Student: The target is the anti-sigma-V factor RsiV from Bacillales: MKKTERMIPIPFELPVQIVSHPIRMATPKIDLVYPQVTGLANPSAQTAINLEIVTEFALLVQQLGYGNQNLVEMTGYYEVKTNERGVLSLLLVVYSFTGGAHGLTLAKGLTFDVHTGRRYRLGDLFKPDSGYTEVLSGFIGEWIEQWEVPVLEPFESISPDQDFYLADHSLTVFFQLYELTPYVYGFPYFPIALKSLESIIADPSPAATLLPF

The starting design is a 69-residue minibinder: GEEEQIFNFLIDFMADQGDTDLGGDDLAKLRELARQLAKAFNEDDWHYYFLISLDFFNFLQERKEAKAQ

In silico complex, binder last:
């Protein structure tokens, strides 16, 4: 009986510590929460990550009308999608209502190597000249067809800088409201197994780190 | 230091947005914003950090509007 034993020590690395920071106001009704990373061994990496987080969160908040006279309410939160093995992937979400038929929500994915503080954009996950937009668009197009996703226009391709996050062993590509589907559909998201992308994934990268053994 | 890291971050952020035409008054504004951000980090004043980040985006918006005229 052949025993395929891999004596791989499981890398023990504690999740990075995250602190929530609320911003609250009664009039207009504002209820925002954004994350701070703390306790990193590399202070420069920590500063870089926290600059990216707060700047991108402030951008969402500003785009959605913070401080405008017609603002009725604003809410914002974050979700930790990955916090393991030195990979941090976050989703920031902000909603506002300024009157009219309904509010608007924006979301932003942020993915970091916590040791260096480097932020990874979608293309940074893949080898040079990988054709990653075509590969990912293929998976998304098959999903749209199989599940009859109600697209506003025929789907052809993602943006090279399409929104994403890393969760579990998947790359989740997502679209903003109105970008792919009608408003009532919500945020369309497409989890793609990292194993299915293995041949084009850059090494090192957060995507390579999260590949299953 | 930290102030210089933040100043360089703001410059790089603007370059990613296609805004690289910075005069002396613009650089002075960015250095003041970086100083304020560094102070907010050092004092753990995250509400102040958030407000300064909004000031930065208002500055970017005003530049965009001025160039469109």
């Amino acid at each position: 009986m052949k025993k395929t034993e891999r004596m791989i020590p499981i890398p023990f690395e504690l999740p990075v510590q995250i602190v929530s920071h609320p911003i609250r106001m009664a009039t207009p009704k504002i209820d925002l929460v954004y994350p701070q990373v703390t306790g990193l061994a590399n202070p420069s990496a920590q500063t870089a990550i926290n600059l990216e987080i707060v700047t991108e969160f402030a951008l969402l908040v500003q785009q959605l009308g913070y401080g405008n006279q017609n603002l009725v309410e604003m809410t914002g939160y974050y979700e930790v999608k990955t916090n393991e093995r030195g990979v941090l992937s976050l989703l920031l979400v902000v909603y506002s209502f300024t009157g009219g038929a309904h509010g608007l929500t924006l979301a932003k994915g942020l993915t970091f190597d916590v040791h260096t503080g480097r932020r990874y954009r979608l293309g940074d996950l893949f080898k040079p000249d990988s054709g990653y937009t075509e590969v990912l668009s293929g998976f998304i197009g098959e999903w749209i067809e199989q599940w009859e996703v109600p697209v506003l226009e025929p789907f052809e391709s993602i943006s090279p800088d399409q929104d994403f996050y890393l969760a579990d062993h998947s790359l989740t590509v997502f679209f903003q409201l109105y970008e792919l589907t009608p408003y009532v559909y919500g945020f369309p998201y497409f989890p793609i197994a990292l194993k299915s992308l293995e041949s084009i994934i850059a090494d090192p990268s957060p995507a390579a780190t999260l590949l299953p053994f | 230091g930290e102030e210089e890291q933040i100043f360089n971050f703001l410059i790089d952020f603007m370059a990613d947005q296609g805004d690289t035409d910075l005069g002396g008054d613009d650089l002075a504004k960015l250095r003041e914003l970086a100083r304020q951000l560094a102070k907010a980090f050092n004092e753990d004043d995250w509400h102040y950090y958030f407000l300064i980040s909004l000031d930065f985006f208002n500055f970017l918006q005003e530049r965009k509007e001025a160039k469109a005229q």

How does it sit on the target?

Tutor: All structures and binding outcomes here are computed, not measured. The binder has three helices, and most of its contacts are with a helical stretch of the target from S44 to Q62. Helix 1 lays Q5, I6, F9 and F13 along that stretch, while D16 pairs with target R121. Helix 2 adds F41. Helix 3 supplies W46, Y49, F50, L54 and F57, and also reaches the neighbouring target strands.

Student: Binder Y49 rests against target L51 and V54. What does Y49I do?

Tutor: Predicted affinity rises sharply, making this the best design so far, and I49 is carried forward. It touches only target V54, while binder E2 gains a hydrogen bond to target T47 and binder H47 meets target I23. The smaller side chain probably lets the surrounding surfaces fit together better.

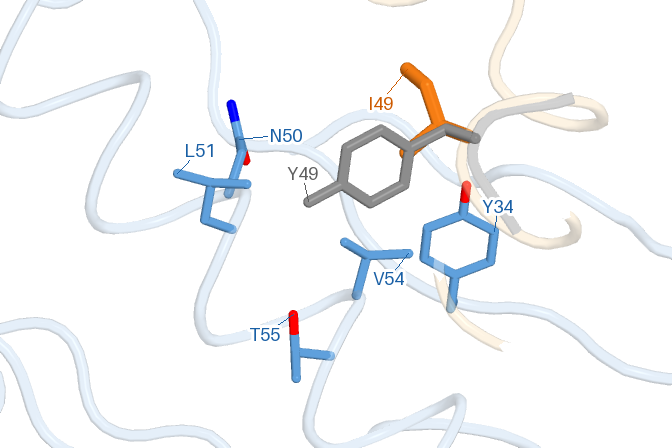
Y49I near target L51 and V54, with the old side chain gray, the new one orange and target residues blue. These views use one predicted model apiece and draw its polar contacts as dashes; some don't hold up in repeat predictions, and the text doesn't count them.

Student: Q5, in helix 1, hydrogen-bonds to target S44 and touches T47. What about Q5Y?

Tutor: Predicted affinity is about level with the best design so far, so Q5 stays. Tyrosine gives up those bonds and lies against target A48 and L51, where nonpolar contact may make up the difference.

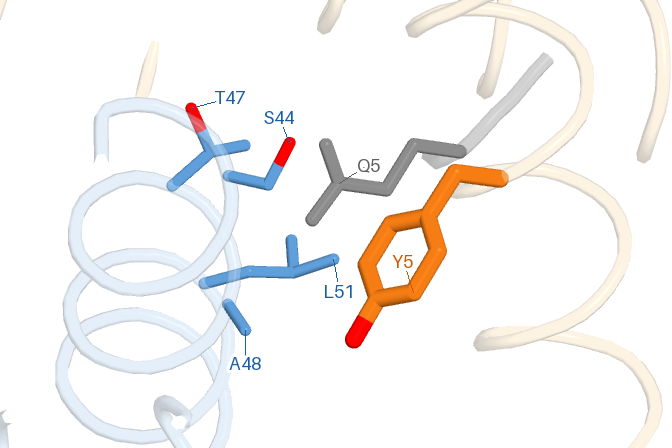
Q5Y beside target S44, T47, A48 and L51.

Student: I49 sits against target V54. How does I49L compare?

Tutor: The complex is predicted to be about as stable, and I49 is kept. Leucine reaches the same valine, suggesting that either aliphatic shape suits this spot.

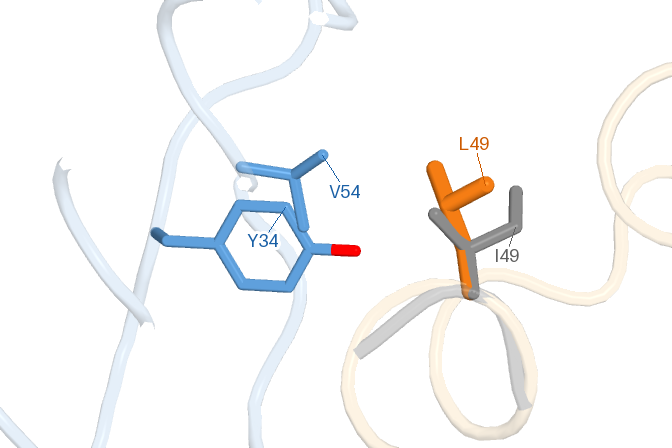
I49L with target Y34 and V54.

Student: W46, in helix 3, contacts target H21, Y34, Q36 and N50, and hydrogen-bonds to Q36. What happens with W46T?

Tutor: That design is predicted to bind more weakly. Threonine keeps the backbone hydrogen bond to target Y34 and forms a bond to H21, but loses Q36 and N50. A small polar group apparently cannot replace the broad indole ring.

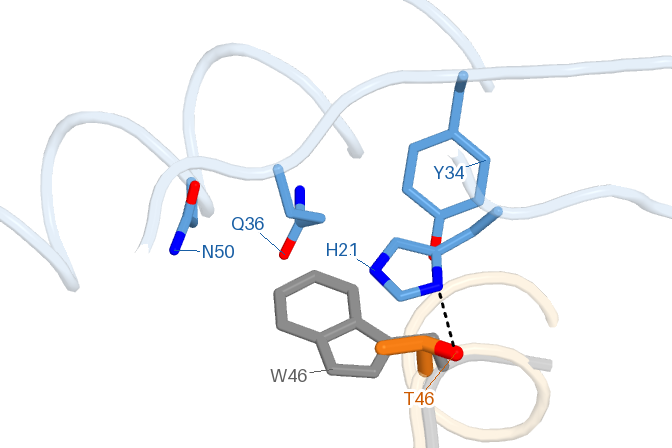
W46T among target H21, Y34, Q36 and N50.

Student: One turn along, F50 touches target I23, Y34, F57, V61 and Y66. And F50V?

Tutor: Predicted affinity falls steeply. Valine still meets target I23, Y34 and F57, but not V61 or Y66, probably leaving this largely hydrophobic patch underfilled.

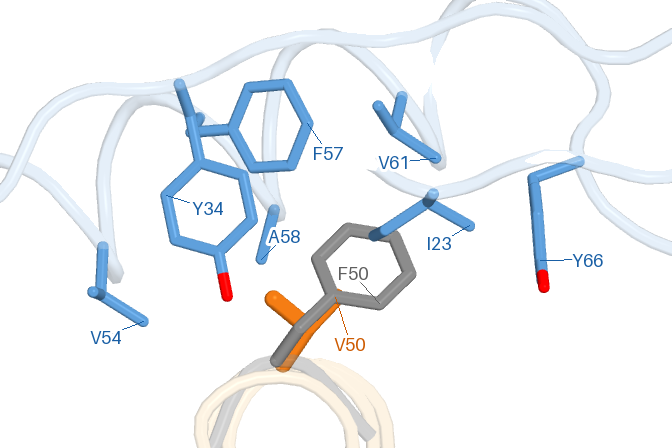
F50V among target I23, Y34, F57, V61 and Y66.

Student: F41, in helix 2, lies against target N50 and L51. What does F41Y give?

Tutor: The substitution is predicted to destabilize the complex. Tyrosine keeps both contacts and hydrogen-bonds to the backbone of target L51, but binder E2 loses its bond to target T47. Accommodating the hydroxyl may cost more than its bond returns.

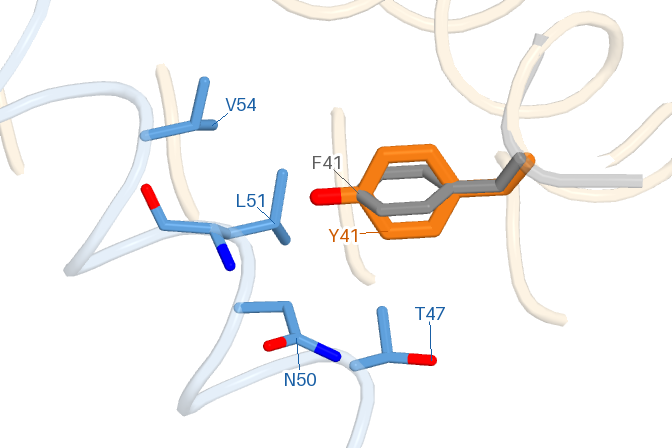
F41Y near target T47, N50 and L51.

Student: And F41I, replacing that same ring beside target N50 and L51?

Tutor: Predicted affinity falls. Isoleucine makes no consistent contact with the target, so this position seems to need reach as well as hydrophobicity.

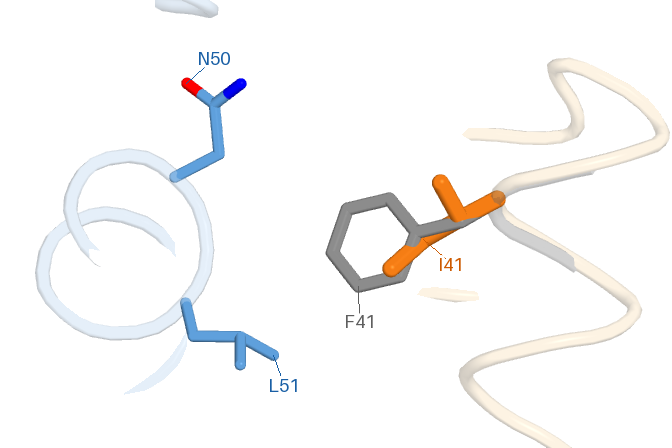
F41I with target N50 and L51.

Student: Back at Q5, which meets target S44 and T47, how does Q5W fare?

Tutor: It is predicted to bind more weakly. Tryptophan touches target T47, A48 and L51 and drops the S44 bonds, though tyrosine dropped those without penalty. Here binder H47 also leaves target I23, and F50 leaves both target V61 and Y66, so the larger ring may shift how the binder sits.

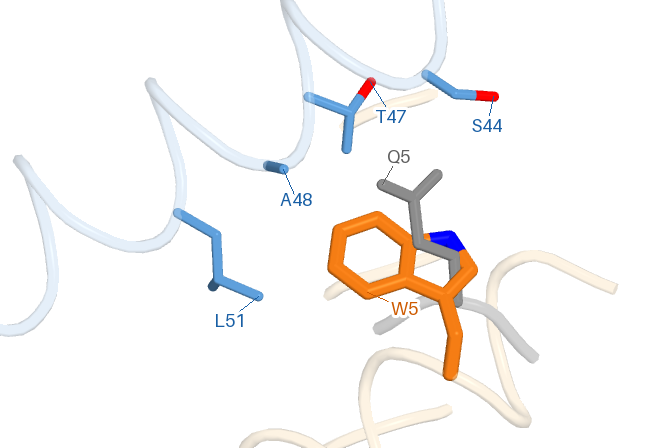
Q5W beside target S44, T47, A48 and L51.

Student: The binder's own F57, in helix 3, covers target T55, A58, L59 and Q62. What about F57W?

Tutor: Predicted affinity hardly moves, and the substitution is not kept. Tryptophan retains only target L59 and Q62, but binder S53, F56 and N58 pick up contacts that may compensate.

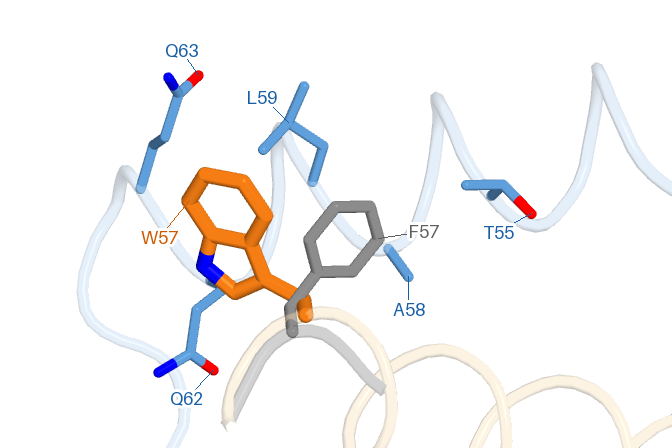
Binder F57W near target T55, A58, L59 and Q62.

Student: Its neighbour F56 has no lasting contact with the target. What does F56H do?

Tutor: Predicted binding is much the same, so F56 remains. Histidine makes no lasting contact either, which suggests a peripheral position.

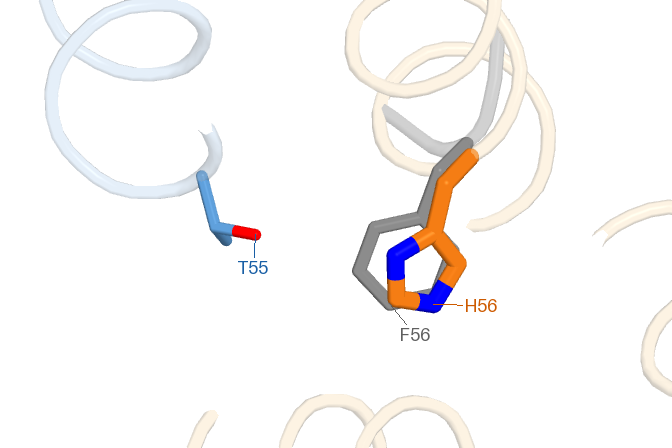
F56H with target T55.

Student: What if F41E puts a charge where the ring meets target N50 and L51?

Tutor: That is predicted to destabilize the complex. Glutamate only grazes target T47, and binder E2 loses its hydrogen bond there. A carboxylate is probably a poor partner for the leucine that phenylalanine covered.

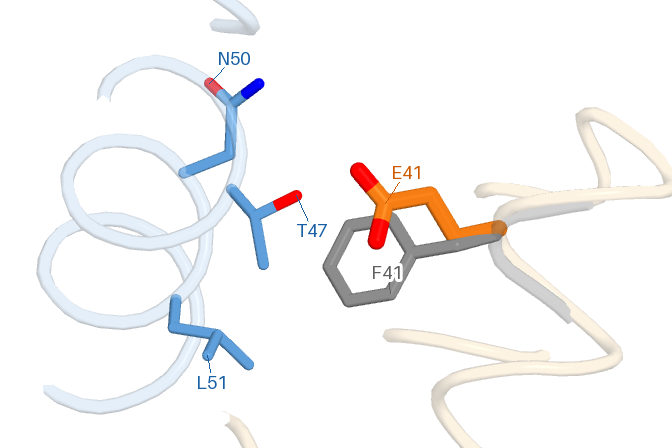
F41E near target T47, N50 and L51.

Student: D16, in helix 1, forms a salt bridge with target R121. How does D16L fare?

Tutor: Predicted affinity holds about steady, and D16 stays. Leucine merely brushes the arginine, so the salt bridge seems to contribute little, perhaps because water competes for both charges.

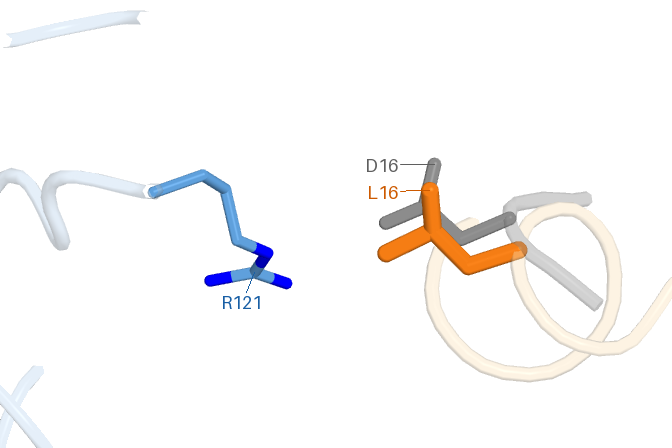
D16L beside target R121.

Student: I6, also in helix 1, leans on target L51. What about I6L?

Tutor: The design is predicted to bind far more weakly. Leucine still touches target L51, but binder E2 loses its bond to target T47, and Q5 no longer packs against target S44 and T47. Moving the side chain's branch point may displace the start of helix 1, although the contacts do not fully explain so large an effect.

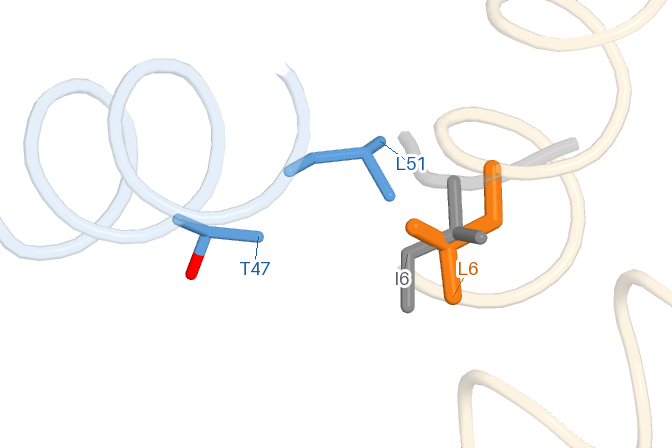
I6L with target T47 and L51.

Student: And D16E, lengthening the acid that pairs with target R121?

Tutor: There is no clear change in predicted affinity, so it is not adopted. Glutamate keeps the salt bridge, and the position appears tolerant.

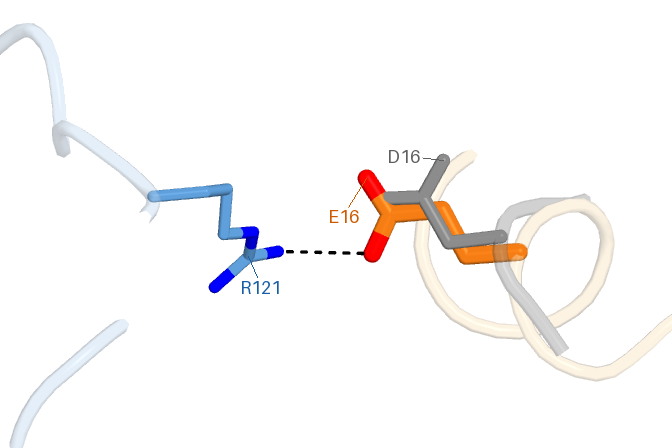
D16E beside target R121.

Student: F50 spans target I23, Y34, F57, V61 and Y66. What does F50A do?

Tutor: Predicted affinity falls. Alanine touches only target Y34, and binder W46 loses its hold on that residue. Lost hydrophobic packing is the likely cause, but the contacts do not explain why alanine costs less than valine.

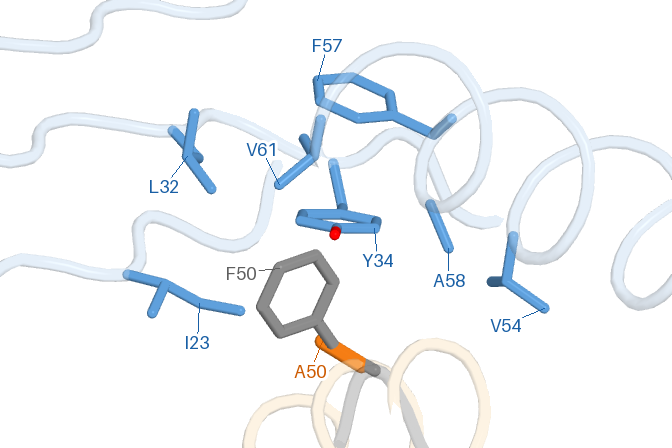
F50A among target I23, Y34, F57 and V61.

Student: F13, in helix 1, rests on target T55. How does F13M compare?

Tutor: It is predicted to bind about equally well, and F13 is retained. Methionine also reaches target T55, so a flexible nonpolar chain seems able to stand in for the ring.

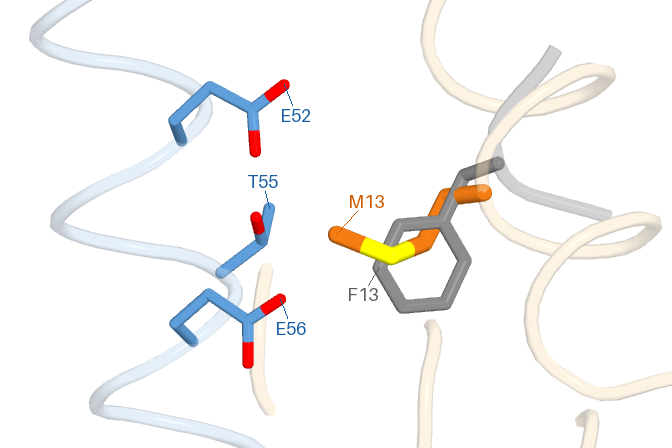
F13M near target E52, T55 and E56.

Student: L54, in helix 3, contacts target A58 and Y66. What happens with L54Y?

Tutor: The substitution is predicted to destabilize the complex. Tyrosine touches target Q62 and Y66 and hydrogen-bonds to the latter's backbone, but leaves A58, while binder H47 loses target I23. The longer ring probably fits less well despite its new bond.

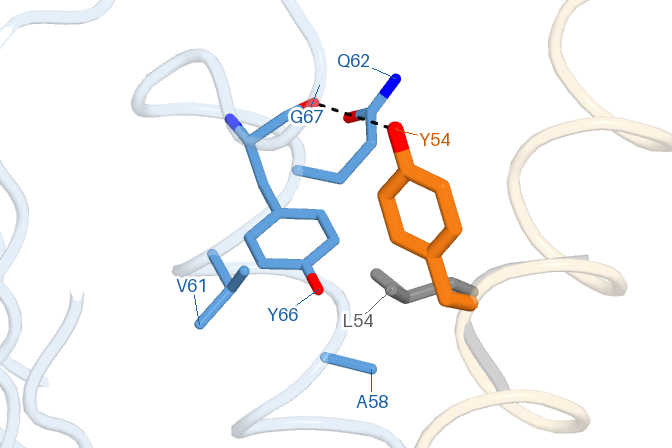
L54Y near target A58, Q62 and Y66.

Student: Binder F57 lies over target T55, A58, L59 and Q62, with a backbone hydrogen bond to Q62. What about F57T?

Tutor: This design is predicted to bind more tightly and becomes the best design so far. Threonine keeps target A58, L59 and Q62, though not T55 or the hydrogen bond. Meanwhile binder F13 gains target E56 and L59, and binder S53 meets target V54. Removing the ring may make room for F13 to settle onto the target helix.

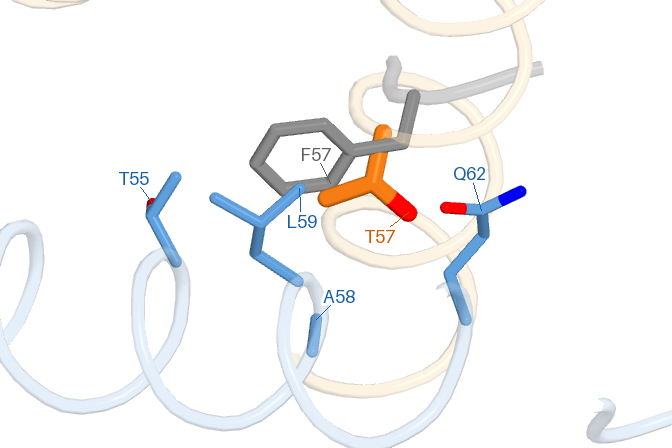
Binder F57T with target T55, A58, L59 and Q62.

Student: Which design is best overall?

Tutor: It carries Y49I+F57T and is predicted to bind far more tightly than the start, with a confidently modelled interface. Its sequence is: GEEEQIFNFLIDFMADQGDTDLGGDDLAKLRELARQLAKAFNEDDWHYIFLISLDFTNFLQERKEAKAQ

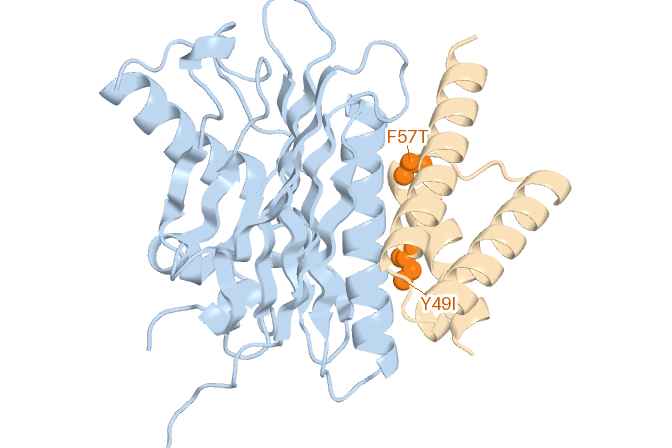
The whole final complex, with the target pale blue, the binder pale orange and the side chains from Y49I+F57T as orange spheres.

Student: So what does this target want from a binder?

Tutor: The predictions favor a mostly nonpolar face along the target helix, with large rings in particular places. On the binder, these are W46 against target H21, Y34 and Q36, F50 in the patch around target I23, F57 and V61, and F41 against target N50 and L51. They also favor isoleucine at binder position 6, on target L51, and leucine at 54, between target A58 and Y66.

Elsewhere they favor less bulk: isoleucine or leucine at binder position 49, facing target V54, and threonine at 57. Binder positions 13, 16 and 56 tolerate the substitutions tried, and position 5 accepts glutamine or tyrosine.

The predictions argue against shrinking binder W46 or F50, putting tryptophan at 5, or replacing F41 with a shorter or charged side chain. They also disfavor tyrosine at 41 and 54, even though each adds a hydrogen bond. Conservative substitutions need care too, since exchanging isoleucine for leucine leaves predicted affinity level at position 49 but lowers it greatly at position 6.